# Designing a minibinder against a DUF1579 protein

A tryptophan on a strand offers a binder both a broad ring to lean on and an NH that can donate a hydrogen bond. The target here, a DUF1579 domain-containing protein from Cytophagales, has such tryptophans among polar and charged neighbours.

Target sequence: MKNVKLTLLLTLIMTVTVIATNAQTQANPCDSDKVHEFDFWIGEWDVYKFGTDTLVGHNIITAVAGGCALTENWTGGGSIGNSINKYNFAKGKWQQMWVDNSGATLLIEGGYEDGKMIMENEQPRRDGKGKVKNKITWYNNSDGTVRQFWQQSIDGGKTWVVAFDGHYKKVKGSQ

Starting minibinder, 75 residues: MRDDLDSMSGEELRALLQYLYHPVRFDIASPRLLELAPQMMEIVERIAGGQDDSSDEEIRALIRAVLDAEDEADQ

Predicted complex (target, then binder):
Amino acid sequence: MKNVKLTLLLTLIMTVTVIATNAQTQANPCDSDKVHEFDFWIGEWDVYKFGTDTLVGHNIITAVAGGCALTENWTGGGSIGNSINKYNFAKGKWQQMWVDNSGATLLIEGGYEDGKMIMENEQPRRDGKGKVKNKITWYNNSDGTVRQFWQQSIDGGKTWVVAFDGHYKKVKGSQ
Amino acid sequence: MRDDLDSMSGEELRALLQYLYHPVRFDIASPRLLELAPQMMEIVERIAGGQDDSSDEEIRALIRAVLDAEDEADQ
């Protein structure tokens, strides 16, 4: 009786240790609230000019690198482009690198707050006569749509020109 | 390319506008190009959506303005 109880206790301790060890080894280092802040953008999308029925492109956003990053695959308006998006824990910021068939690179960073992902940069103008600010906002809409609103400023943010305003609607049957 | 604008078909003009528009947003070269970008965006988006009602002359004039602004920006 006494030895059976000790054997059962030792077996239970070993079982708990194995379960706890497996849980730790199964933990994804990127399984945090921060990493999931951009998950609302994951999907296959038809993208319309915001406020219209004009289809301007298609975008596919998928989780990659074991859930640690998102990739984008855009086509529309003669543009073919890709991005990689991740939360950079060392900087405490979200980062995106965009590349496309024009040879362009866009490097932006920011964060998620109040249902919006906001990323920005500032870079020299090609004419060497100032800087341009880029600001892109992704709205996490409650109806399951996304708005992506890209603005640019050459006067330090006093005035802004719209570079893109897209309304993302899920492709039927792609949910 | 500027020398050929008057001889381009409507299809060629639209392809050229799409080609020129793409880098303008990502390679901001001048205030003039940034001013032109919304007009380019409107037409390119309508072309992509099959709803383009722009005339060939409107597109040709816009392309000429863009090329002039790019030449100025490359000074």

All structures here are computed, and each outcome comes from comparing modelled interfaces, with nothing measured. The starting design has no reliable predicted position on the target. Each variant is made from the parent, meaning the best design so far, and judged against it. Substitutions are always in the binder.

1. Leu34Phe improves the modelled interface and becomes the parent. The binder now takes a defined position, with Phe34 on its third helix resting against the target's Gln152, Ile154 and Val161. Leucine is hydrophobic too, so the gain probably comes from shape: a broad, flat ring can cover more of this patch than a branched side chain.

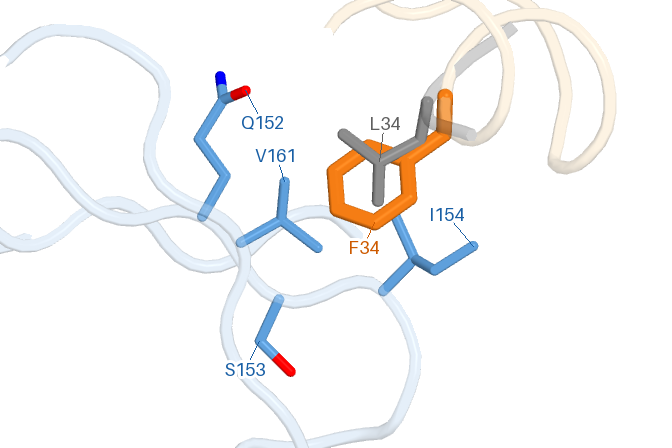
Leu34Phe, with the old side chain in gray, the new one in orange, and target residues Gln152, Ser153, Ile154 and Val161 in blue. Throughout, dashed lines are the polar contacts of just the one model drawn; the description keeps to bonds found in a majority of the models.

2. Phe26Gln + Glu45Asp is expected to be a stronger binder, and both substitutions carry forward. On helix 2, Phe26 lies against the target's Trp98, Ala104 and Trp150, while glutamine keeps only Trp150. On helix 3, the shorter Asp45 preserves the salt bridge to target Lys49 and packs against it, leaving target Val56. Binder Ile28 also gains contact with the target's Arg125 and Gln152, suggesting a better overall fit, though neither substitution can be credited alone.

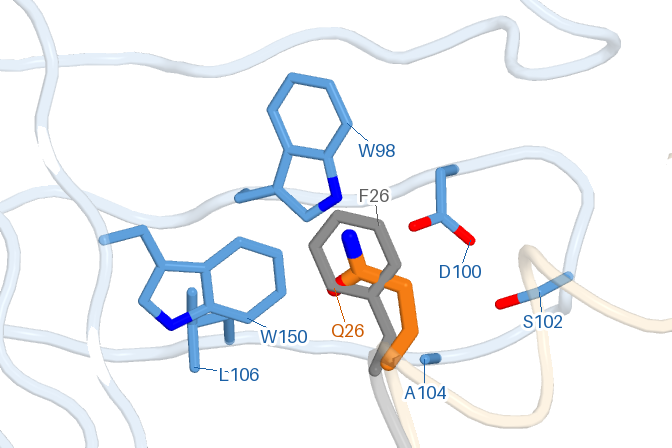
Phe26Gln among target residues Trp98, Asp100, Ala104 and Trp150.

3. Leu33Ala + Phe34Tyr is predicted to be severely damaging, so the parent stays. In that parent, Leu33 makes no consistent target contact, while Phe34 covers the patch around target Ile154. The variant cannot be placed reliably. Alanine might remove support within the binder, or tyrosine's hydroxyl might fit poorly in this context, and the pair cannot distinguish these explanations.

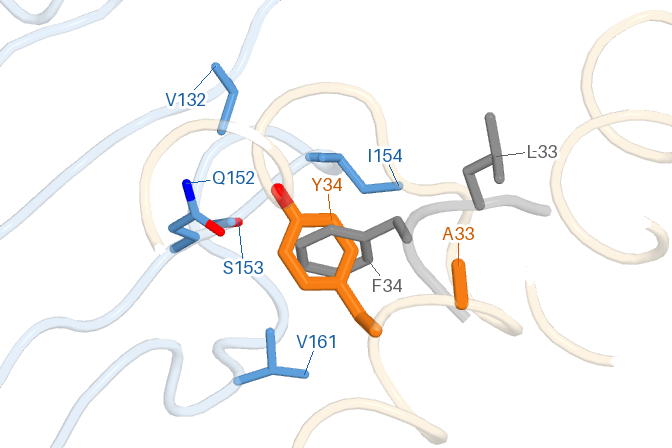
Leu33Ala + Phe34Tyr, shown with target residues Val132, Gln152, Ile154 and Val161.

4. With His22Tyr + Gly49Thr, the modelled interface deteriorates sharply. His22, on helix 2, hydrogen bonds to the target's Ser79 and Asp100 and lies against Ser102, whereas Gly49 on helix 3 only grazes target Thr54. No dependable binding mode remains. Disrupting the histidine's polar contacts seems the likelier cause, but the threonine may contribute.

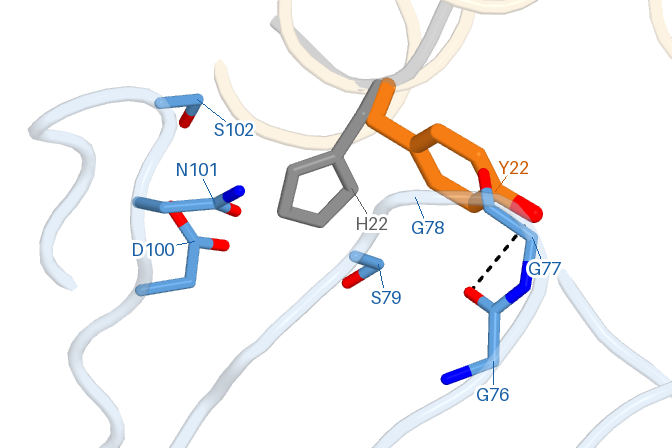
His22Tyr beside target residues Ser79, Asp100, Asn101 and Ser102.

5. Ala29Ser + Phe34Leu is a far poorer predicted binder. The parent's loop residue Ala29 rests on target Arg126 and forms a backbone-to-backbone hydrogen bond with Asp127, but the variant has no settled position. Serine could in principle keep that bond, so suspicion falls on removing the ring that helped in variant 1.

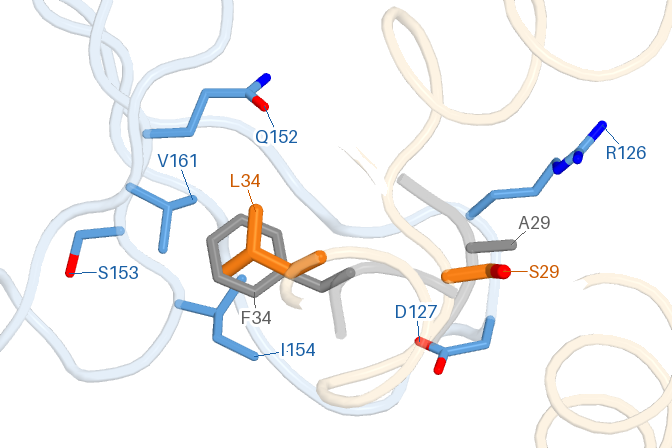
Ala29Ser + Phe34Leu with target residues Arg126, Asp127, Gln152, Ile154 and Val161.

6. Arg25Leu + Ala48Ile is predicted to diminish binding greatly. Arg25, on helix 2, lies against the target's Trp150 and Ala163 and hydrogen bonds to Gln152, while Ala48 on helix 3 merely brushes target Leu55. The variant's placement is uncertain. Leucine plausibly lacks the reach and polar tip that suit arginine here, although the added bulk at position 48 could also matter.

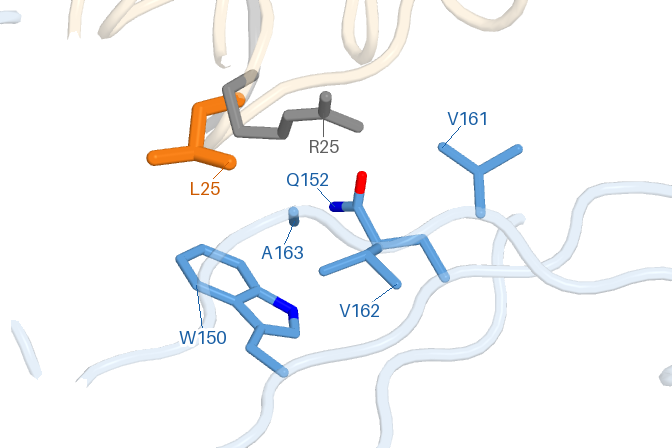
Arg25Leu near target residues Trp150, Gln152 and Ala163.

7. Glu70Gln + Ala73Met is expected to be a weaker binder and is not kept. Both positions lie on helix 4. Gln70 loses the glutamate's faint contact with target Arg126, and Met73, like alanine, only skims target Asp127. Elsewhere, binder Asp27 loses its salt bridge to Arg126, and binder Arg25 a hydrogen bond to Gln152. These losses may outweigh a new hydrogen bond from Gln26 to target Trp98 and new packing of Pro38 against target Val161.

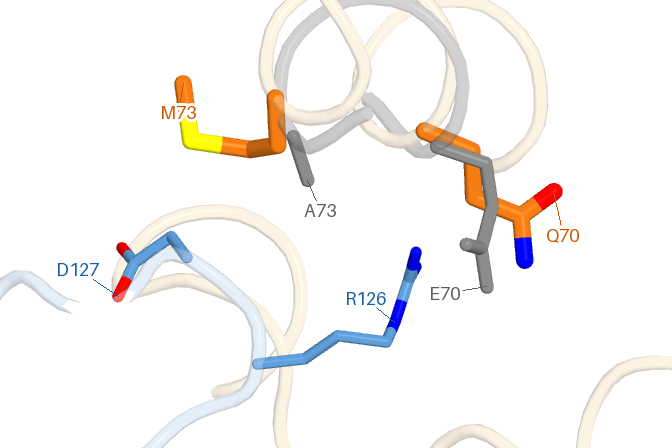
Glu70Gln + Ala73Met alongside target residues Arg126 and Asp127.

8. Pro31Met + Glu70Asp is predicted to be highly damaging. In the parent, Pro31 on helix 3 contacts the target's Arg125 and Ile154, and Glu70 just reaches Arg126. The variant finds no convincing position. Flexible methionine may fit less well than compact proline, or shortening the acid may matter, but the contacts do not settle which.

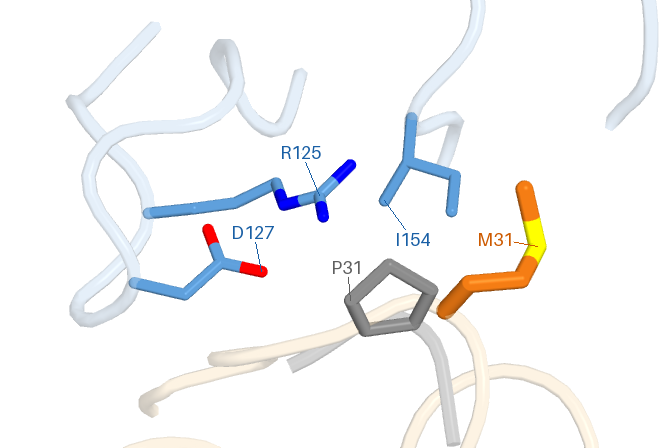
Pro31Met with target residues Arg125, Asp127 and Ile154.

9. His22Asn alone makes the modelled interface deteriorate drastically. The histidine's hydrogen bonds to target Ser79 and Asp100 give way to a complex with no trustworthy arrangement. Asparagine can also donate and accept hydrogen bonds, so polarity appears insufficient. Together with variant 4, this suggests that the site favors the particular size and geometry of the imidazole ring.

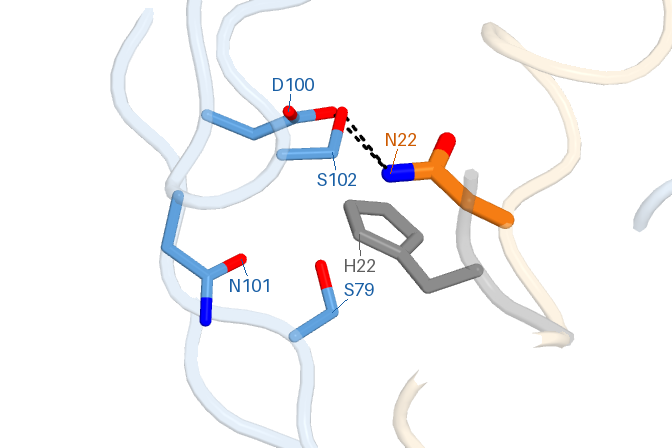
His22Asn among target residues Ser79, Asp100, Asn101 and Ser102.

10. Met41Lys gives a poorer predicted binder, leaving the parent in place. Either side chain reaches from helix 3 to target Ala163, but lysine brings a positive charge close to the target's Lys49. Binder Arg25 also loses a hydrogen bond to Gln152. Charge repulsion is a reasonable explanation, since neutral methionine supplies the packing without that cost.

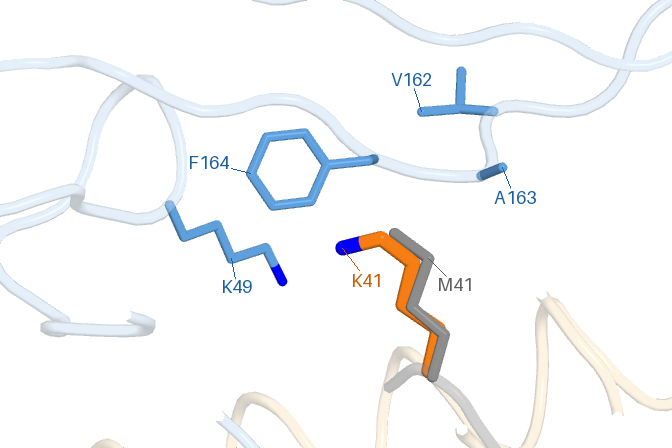
Met41Lys beside target residues Lys49, Val162, Ala163 and Phe164.

11. Arg25Phe + Gln26Val is expected to be a much weaker binder. Both parent residues lean on target Trp150, and Arg25 also hydrogen bonds to Gln152. With the replacements, no clear docking emerges. Hydrophobic groups might seem natural partners for tryptophan, but these remove side-chain hydrogen bonding, and the beta-branched valine may also destabilize helix 2.

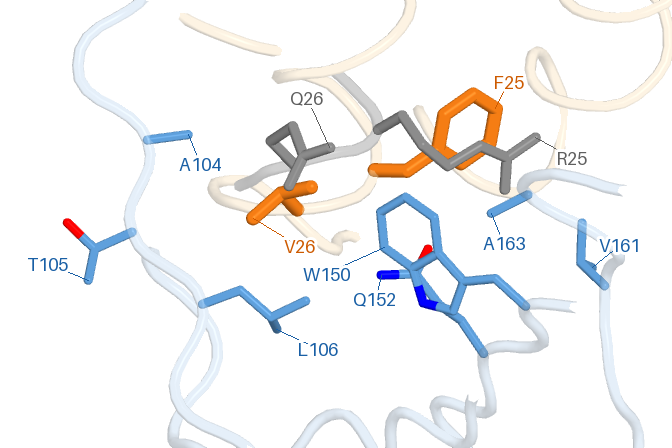
Arg25Phe + Gln26Val with target residues Ala104, Trp150, Gln152 and Ala163.

12. Phe34Leu + Asp45Glu is predicted to diminish binding steeply. Restoring these starting residues removes the ring from the target's Ile154 patch and lengthens the acid paired with target Lys49, and the binder loses its defined position. Glu45 forms that salt bridge in variant 1, so the missing ring is the more probable cause.

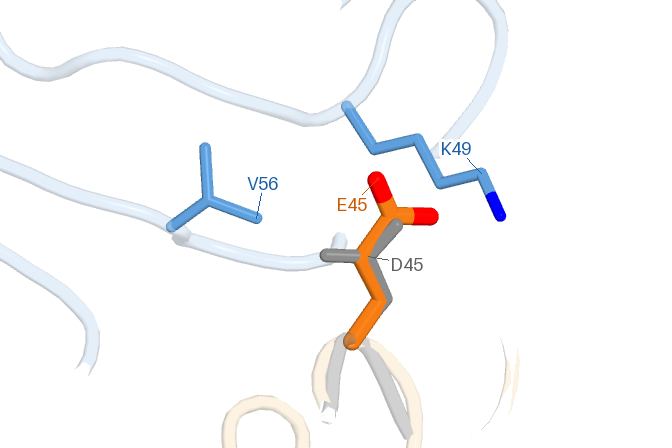
Asp45Glu near target residues Lys49 and Val56, with the variant laid onto the parent's pose.

13. Tyr21Phe is a far poorer predicted binder. Tyr21, on helix 2, has only a glancing contact with target Ala163, yet deleting its hydroxyl leaves the complex without a reliable arrangement. The parent's contacts do not explain so large an effect, though the chemistry points to a polar role for the hydroxyl.

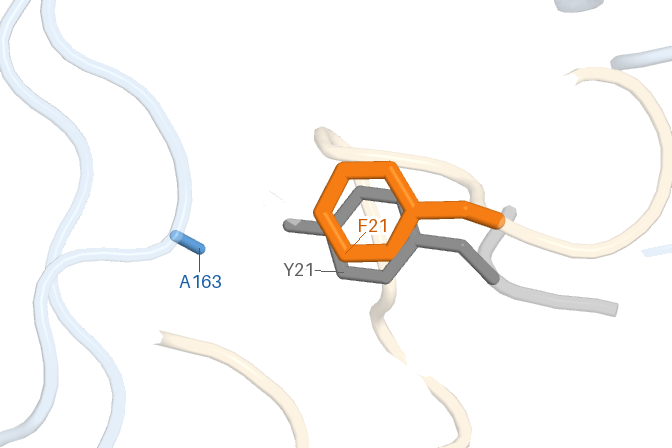
Tyr21Phe next to target residue Ala163.

14. Pro23Arg + Gln51Glu is predicted to boost binding greatly and becomes the parent. Arg23 touches target Ser102 just as proline does, and loop residue 51 gives up a marginal contact with target Thr54. The gains lie elsewhere in the binder: Arg25 hydrogen bonds to the backbone of target Ala163, Gln26 bonds to Trp98, and Met41 reaches Val162. Meanwhile, His22 leaves target Ser102 and Arg25 loses a bond to Gln152. Removing proline, which lacks a backbone NH, may let helix 2 settle better, although neither substitution is tested alone.

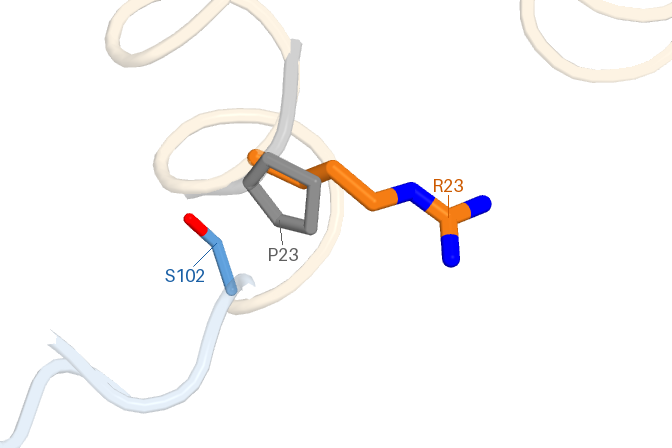
Pro23Arg next to target residue Ser102.

15. Pro31Glu + Phe34Tyr is predicted to be advantageous and is kept. Tyr34 retains the ring's contacts with the target's Gln152, Ser153, Ile154 and Val161 and adds a hydrogen bond to the Gln152 backbone. Glu31 stays against Ile154 but leaves target Arg125. Binder Tyr19 and Ser30 gain contact with Ser102 and Asp127 respectively, while Ile28 loses its Arg125 contact and its backbone bond to target Arg126. The new hydroxyl bond plausibly helps. The contrast with variant 3 suggests that Leu33Ala is the problem there, or that tyrosine depends on the other substitutions now present.

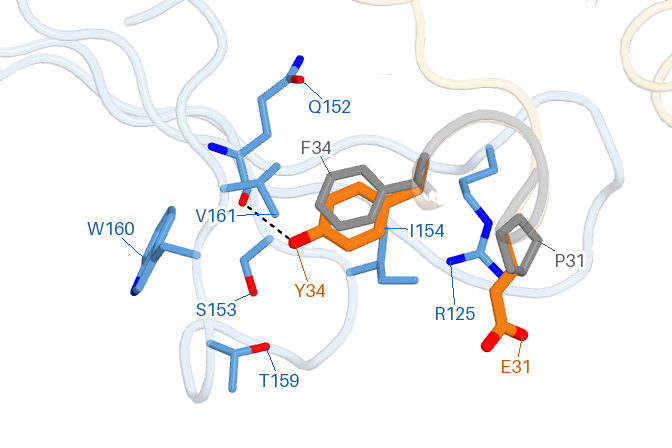
Pro31Glu + Phe34Tyr with target residues Arg125, Gln152, Ser153, Ile154 and Val161.

Variant 15 is the best design overall, a far better predicted binder than the start, with a confidently modelled interface. Relative to the start, it carries Pro23Arg + Phe26Gln + Pro31Glu + Leu34Tyr + Glu45Asp + Gln51Glu.

Final sequence: MRDDLDSMSGEELRALLQYLYHRVRQDIASERLYELAPQMMEIVDRIAGGEDDSSDEEIRALIRAVLDAEDEADQ

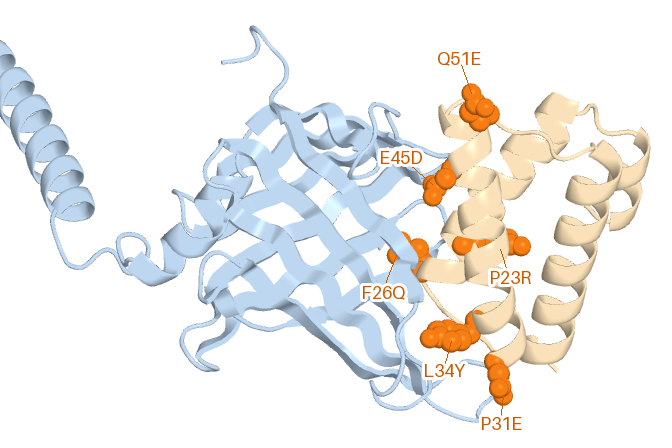
The whole final complex, with the target in pale blue, the binder in pale orange, and side chains that differ from the start as orange spheres.

What does this target want from a binder? On helix 3, the predictions favor an aromatic ring at position 34 over the target's Gln152, Ile154 and Val161, with tyrosine able to bond to the backbone as well. Near target Lys49, they favor a neutral, hydrophobic residue at 41, and the best design has an acid at 45.

On helix 2, they favor side chains that combine packing with hydrogen bonding. His22 meets the target's Ser79, Asp100 and Asn101. Arg25 and Gln26 lie against target Trp150 while bonding to the Ala163 backbone and Trp98 respectively. Tyr21 also bonds to that backbone in the final model, which may explain the value of its hydroxyl. Beyond this helix, binder Asp27 and Asp74 form salt bridges with target Arg126, although neither is varied.

The clearest things to avoid, according to single substitutions, are leucine at 34, asparagine at 22, phenylalanine at 21 and lysine at 41. Paired substitutions argue more tentatively against proline at 23, trimming Leu33, and purely hydrophobic side chains at 25 and 26.